# Side-chain replacements in a minibinder against a phage tail assembly protein

This site asks a binder to cover a largely helical patch of methionines and branched hydrophobic side chains while accommodating both acidic and basic neighbors. It belongs to a phage tail assembly protein from the Rhizobium/Agrobacterium group.

Target sequence: MTEIESITVPLLKPVQHGDKTIKELTFREAEVGDLIDAGNARNEIERMVMVMAAVTGVPLEVFRKMKARELSHIIKTAGNPLGNDIPQPTGSD

Starting minibinder, 89 residues: SSIESIIRKAFNTDDIDELRELLEELLEMVVEEGSESKEEAKIYIKQIMSVVEKMKELMEEEEEEDEEEEELLYLSYKFWLKQLLKVFA

The predicted pose of the binder on its target:
């Protein structure tokens, strides 16, 4: 079964790129090639951003200009389908 | 083998910079392990996720202004490990 699910994440702030205003990101599933291409990154953050650029079709430079807070919100909101089913700790115990 | 030894070393260090170096080595080694055994690679990935959680705890103890960057670093490792789990599924 193909479980190709796109996840759309609205940005906290629209981002202007060229003539377009990017208001949301749509994530396809990453493929092995996406991970291989990003493996040459200089550090952990660039590696992640390279994968994000590949799977959203948004140019890498848009991600490079985002603040850390915005990237963190994108990751948390997307929840990555593999990890979004983990219950949140309630802190009651 | 040597991946298990490095995981143990990662759990025994309190130095965040050393932990980041060990994490990078572990990520490379687990990909190689997955070419021989996807099931063992998945087990190691879960153990490496625990190392990432330790790194987060160490960073939180520092009480500093780089909280946003530290959170992003933590999330980037979690992101990468989840992509690796997908590859070995």
């Amino acid at each position: 079964m193909t479980e190709i699910e796109s996840i759309t994440v609205p940005l906290l702030k629209p981002v202007q790129h060229g003539d377009k205003t990017i208001k949301e990101l749509t994530f396809r599933e990453a493929e092995v090639g996406d991970l291989i291409d990003a493996g040459n990154a200089r550090n952990e953050i660039e590696r992640m951003v390279m994968v994000m650029a590949a799977v959203t079709g948004v140019p890498l430079e848009v991600f490079r200009k985002m603040k850390a807070r915005e990237l963190s919100h994108i990751i948390k909101t997307a929840g990555n389908p593999l990890g979004n089913d983990i219950p949140q700790p309630t802190g009651s115990d | 083998s040597s991946i298990e030894s490095i995981i143990r070393k990662a759990f025994n260090t309190d130095d965040i910079d050393e932990l980041r170096e060990l994490l990078e080595e572990l990520l490379e080694m687990v990909v190689e392990e997955g070419s021989e055994s996807k099931e063992e690679a998945k087990i190691y990935i879960k153990q490496i996720m625990s190392v990432v959680e330790k790194m987060k705890e160490l960073m939180e103890e520092e009480e500093e202004e780089d909280e946003e960057e530290e959170e992003l670093l933590y999330l980037s490792y979690k992101f990468w490990l989840k992509q690796l789990l997908k590859v070995f599924a």

Every structure and binding effect described here is predicted by computation, not measured. Each trial modifies the current lead, initially the starting design, which meets the target mainly through helix 4, with help from helix 2.

## Trial 1: Isoleucine in place of Glu71, aspartate in place of Tyr77

With isoleucine at 71 and aspartate at 77, the binder ranks far worse. In the current lead, Glu71 forms a salt bridge with target Lys76, and Tyr77 hydrogen-bonds to target Glu44. The variant cannot be placed reliably, but isoleucine cannot form the bridge, and aspartate may repel the glutamate.

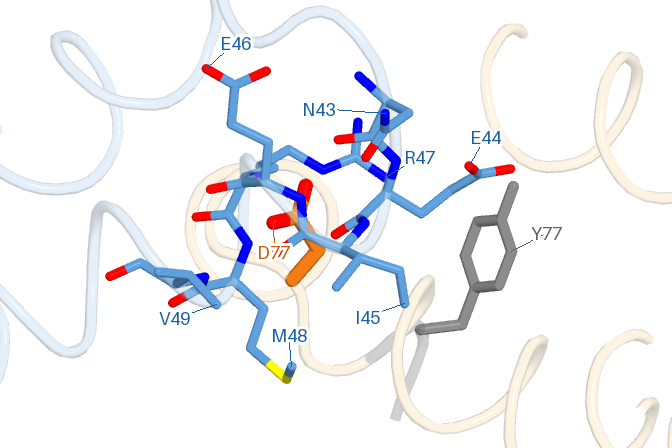
Aspartate (orange) in place of Tyr77 (gray), overlaid on the earlier pose, with target residues including Glu44 and Arg47 in blue. Dashes in these pictures mark polar contacts in a single prediction; some don't hold up in repeat predictions, and the text doesn't count them.

## Trial 2: Histidine in place of Arg20, phenylalanine in place of Ser76

Histidine at 20 with phenylalanine at 76 is predicted to weaken binding greatly. Binder Arg20, on helix 2, pairs with target Glu44, while Ser76 sits against target Met48. The variant's binding geometry is uncertain, so a lost charge pair and crowding by the ring are only possibilities.

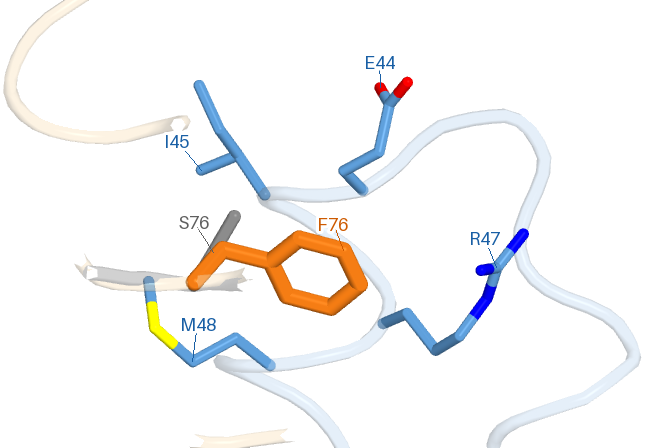
Phenylalanine in place of Ser76, near target Glu44, Ile45, Arg47 and Met48.

## Trial 3: Glutamine in place of Glu68, methionine in place of Ser76

The Gln68 and Met76 variant ranks worse. Methionine keeps serine's contact with target Met48 and also reaches target Ile45 and Ile75. Glutamine, however, only grazes target Arg69, formerly a salt-bridge partner, a loss that may outweigh the added packing.

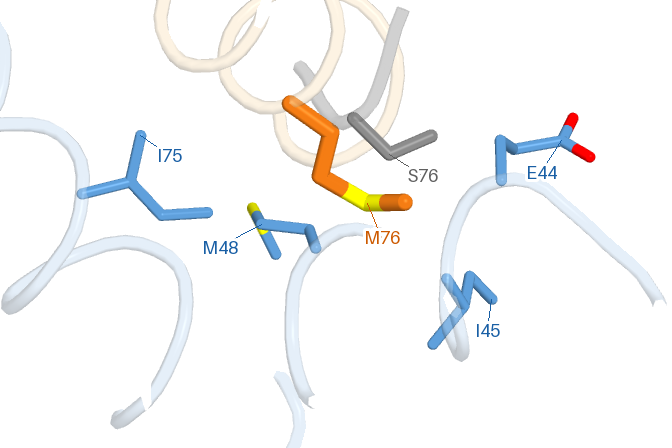
Methionine in place of Ser76, with target Ile45, Met48 and Ile75.

## Trial 4: Lysine in place of Glu70

Lysine at 70 leaves the ranking essentially unchanged and is not kept. Neither side chain at this helix 4 position consistently touches the target, which probably explains why reversing the charge matters little.

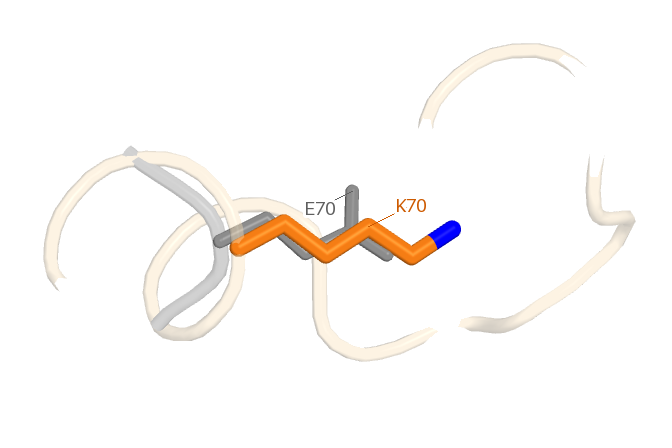
Lysine in place of Glu70, with no target residue close enough to show.

## Trial 5: Isoleucine in place of Leu73, histidine in place of Leu75

Together, Ile73 and His75 are predicted to weaken binding. Position 73 adds target Ile45 to its contact with target Glu44. Position 75 still meets target Ile75 and Lys76 but loses Ser72, and the more polar histidine may cover this surface less well than leucine.

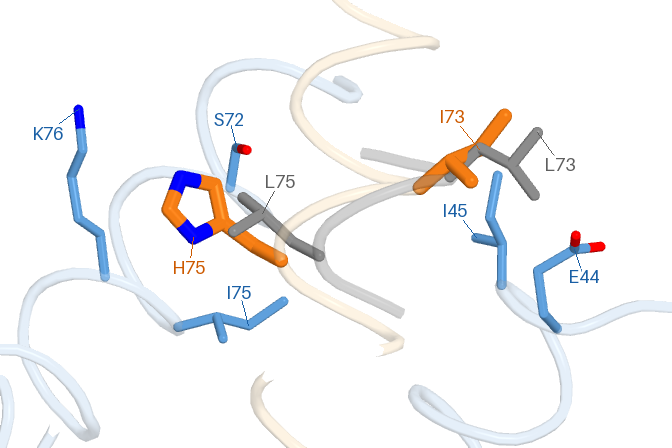
Isoleucine and histidine in place of Leu73 and Leu75, near target Glu44, Ile45, Ser72, Ile75 and Lys76.

## Trial 6: Glycine in place of Glu24

Glycine at 24 ranks better, and this variant becomes the current lead. The helix 2 glutamate forms a salt bridge with target Arg47 but also lies near target Glu44. Glycine makes no lasting contact, suggesting that relief from repulsion is worth more than the bridge. Elsewhere, binder Val87 gains contact with target Glu31 and Leu35.

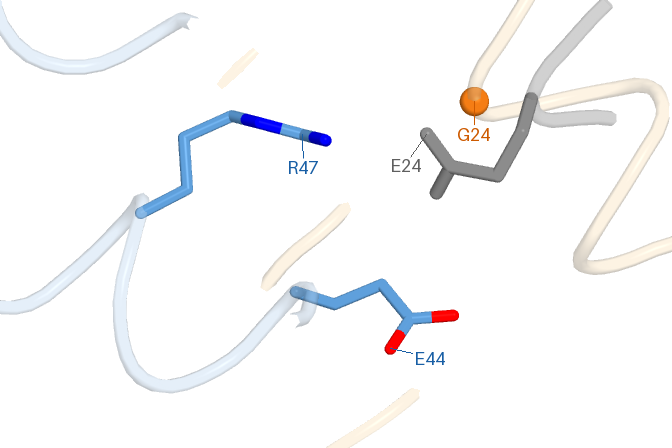
Glycine in place of Glu24, with target Glu44 and Arg47.

## Trial 7: Tryptophan in place of Leu75, lysine in place of Tyr77

Combining Trp75 with Lys77 ranks far worse, and no dependable model of the complex emerges. Tryptophan may be too bulky for leucine's spot against target Ser72, Ile75 and Lys76. Lysine could attract target Glu44, but lacks the ring that tyrosine rests against it.

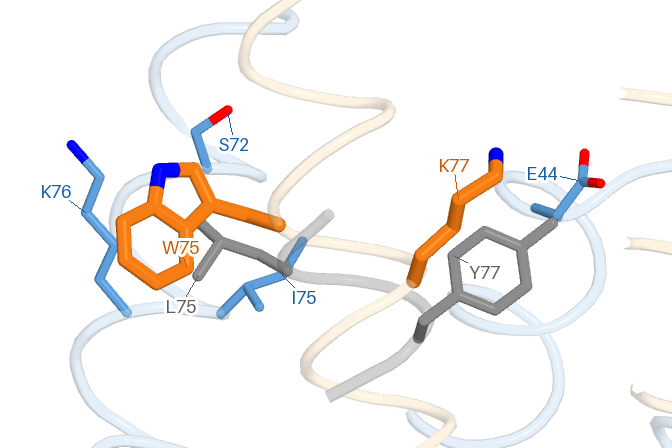
Tryptophan and lysine in place of Leu75 and Tyr77, near target Glu44, Ser72, Ile75 and Lys76.

## Trial 8: Isoleucine in place of Leu72, proline in place of Lys78

Predicted binding weakens sharply with Ile72 and Pro78. Isoleucine retains leucine's contacts with target Ile45, Ala68 and Leu71, adding Ser72 and Ile75, but binder Glu68 loses its salt bridge. Position 78 has no stable contact either way. Proline lacks the backbone NH that helices use for hydrogen bonding, so a disturbed helix 4 is a plausible cause.

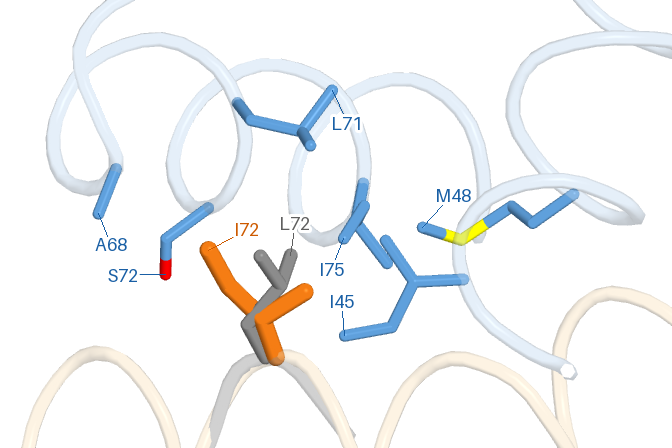
Isoleucine in place of Leu72, among target Ile45, Ala68, Leu71, Ser72 and Ile75.

## Trial 9: Isoleucine in place of Glu68, tyrosine in place of Glu71

The binder carrying Ile68 and Tyr71 ranks much worse. The glutamates' salt bridges to target Arg69 and Lys76 disappear. Isoleucine rests against target Ala68 and Arg69, while tyrosine merely brushes the surface, apparently a poor exchange for complementary charges.

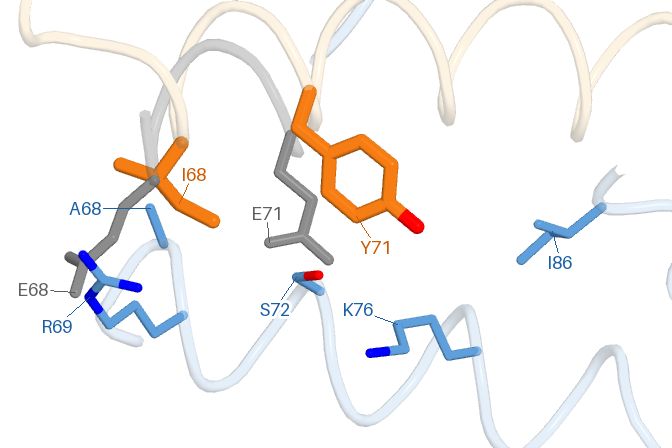
Isoleucine and tyrosine in place of Glu68 and Glu71, near target Ala68, Arg69 and Lys76.

## Trial 10: Valine in place of Phe79, glutamate in place of Lys86

Valine at 79 plus glutamate at 86 is predicted to weaken binding substantially. Phenylalanine lies against target Met48, Val51, Met52 and Ile75, whereas valine reaches only target Ile75 and Pro81. Position 86 has no persistent partner before or after, so lost hydrophobic packing seems the likelier cause.

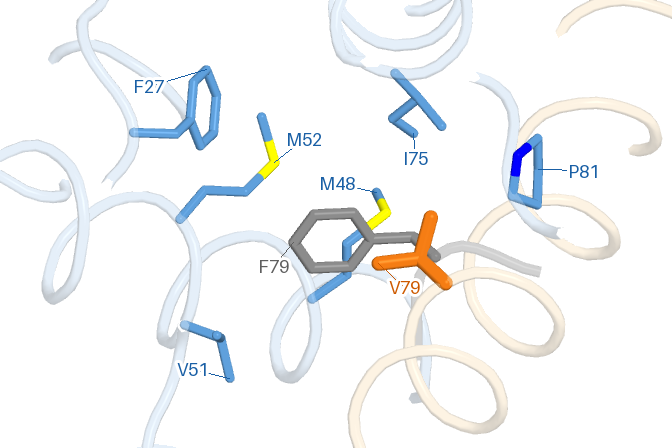
Valine in place of Phe79, with target Met48, Val51, Met52, Ile75 and Pro81.

## Trial 11: Isoleucine in place of both Phe79 and Lys86

Isoleucines at 79 and 86 rank far worse. There is no trustworthy bound arrangement to inspect, although isoleucine, like valine, may be too small to substitute for the ring at 79.

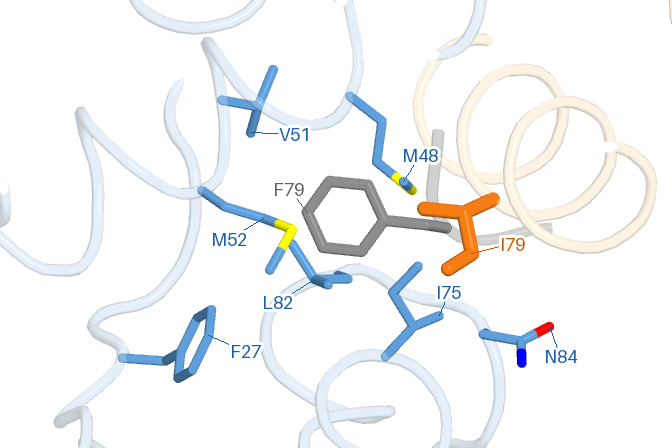
Isoleucine in place of Phe79, near target Phe27, Met48, Val51, Met52 and Ile75.

## Trial 12: Glutamate in place of Lys9, tryptophan in place of Phe79

Glu9 and Trp79 together are predicted to strengthen binding, and both enter the current lead. Position 9, on helix 1, engages the target in neither form. Tryptophan keeps phenylalanine's hydrophobic partners and may fill the space between them more fully, though its effect is not isolated.

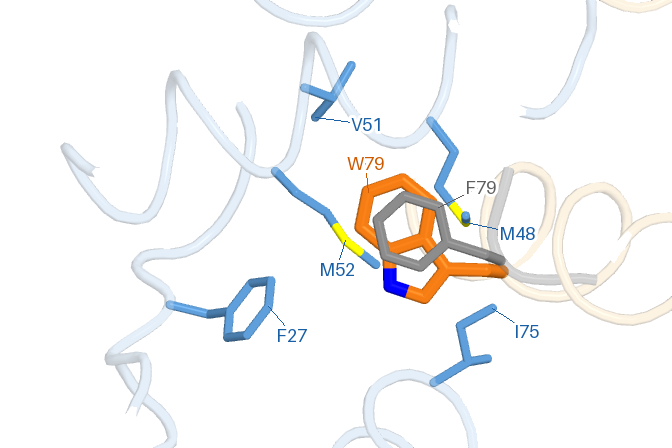
Tryptophan in place of Phe79, among target Phe27, Met48, Val51, Met52 and Ile75.

## Trial 13: Arginine in place of Leu73, tyrosine in place of Trp80

With Arg73 and Tyr80 the design ranks better, so both carry forward. Where leucine simply touches target Glu44, arginine adds a salt bridge and reaches target Ile45. Tyrosine gives up target Met48 but keeps Leu35, Arg47 and Val51, and hydrogen-bonds to the backbone of that leucine. Either new polar interaction could contribute.

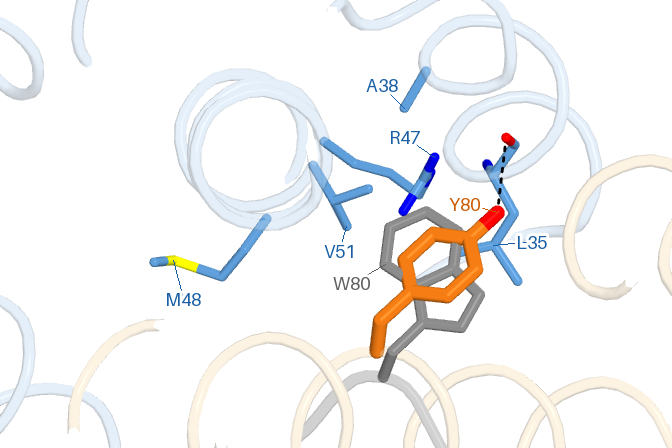
Tyrosine in place of Trp80, with target Leu35, Arg47, Met48 and Val51.

## Trial 14: Tryptophan in place of Leu72, glutamine in place of Tyr77

The Trp72 and Gln77 pair ranks far worse. Tryptophan gains target Met48, Ser72 and Ile75 but leaves Ile45. Glutamine touches target Glu44 without tyrosine's hydrogen bond, and binder Arg20 loses its bridge to that glutamate. Broader packing apparently cannot offset these losses.

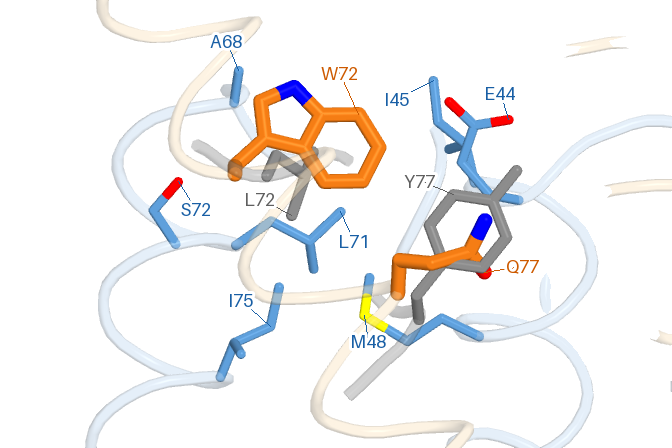
Tryptophan and glutamine in place of Leu72 and Tyr77, near target Glu44, Ile45, Met48 and Leu71.

## Trial 15: Arginine in place of Glu32, tyrosine in place of Lys46

Predicted binding stays about level with Arg32 and Tyr46, and neither is retained. These positions, on helices 2 and 3, have no regular target partner before or after replacement.

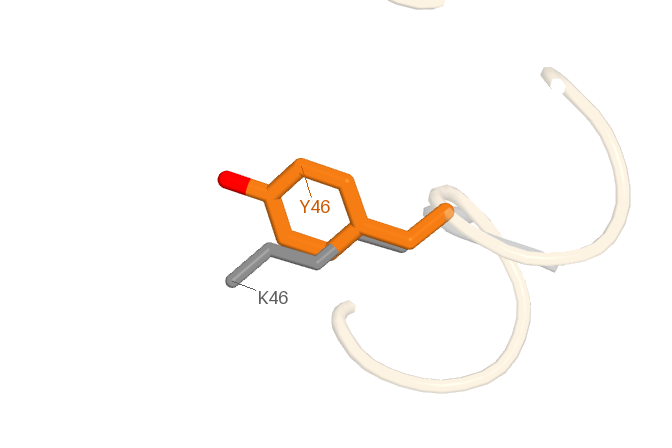
Tyrosine in place of Lys46, with no target residue near enough to draw.

## Trial 16: Aspartate in place of Leu27

Aspartate at 27 is predicted to weaken binding. On helix 2, it turns leucine's packing against target Arg47 into a salt bridge. Meanwhile, binder Tyr77 loses its hydrogen bond to target Glu44, and binder Glu71 its bridge to target Lys76. The new pair seems to cost more than it supplies.

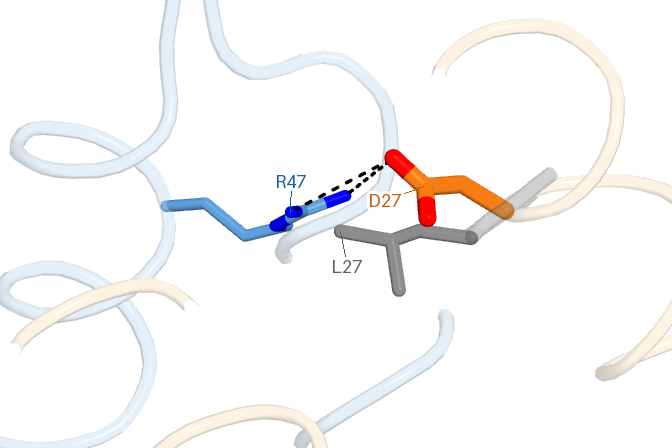
Aspartate in place of Leu27, beside target Arg47.

## The resulting design

The best design comes from trial 13 and ranks far better than the start. It carries Glu9, Gly24, Arg73, Trp79 and Tyr80, and its interface is modelled with confidence.

Final sequence: SSIESIIREAFNTDDIDELRELLGELLEMVVEEGSESKEEAKIYIKQIMSVVEKMKELMEEEEEEDEEEEELRYLSYKWYLKQLLKVFA

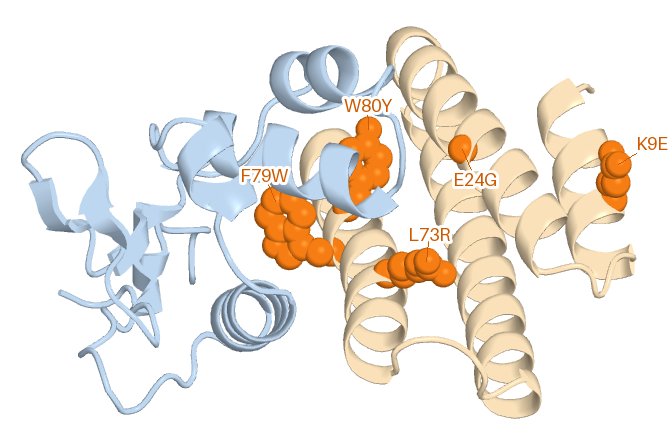
The final complex, with the target pale blue, the binder pale orange and side chains that differ from the start as orange spheres.

## What this target wants from a binder

The predictions favor an interface carried by helix 4, although paired replacements leave most individual preferences tentative. A large aromatic at binder position 79 suits target Phe27, Met48, Val51, Met52 and Ile75. Leucines at 72 and 75 extend the packing, and tyrosine at 80 adds a backbone hydrogen bond.

Around that core, favored designs meet target Glu44 with binder Arg20, Arg73 and Tyr77, keep serine at 76, and retain glutamates at 68 and 71 near the target's basic residues. They avoid acids at 24 and 27, even ones that pair with target Arg47, as well as smaller aliphatic residues at 79 and proline within helix 4.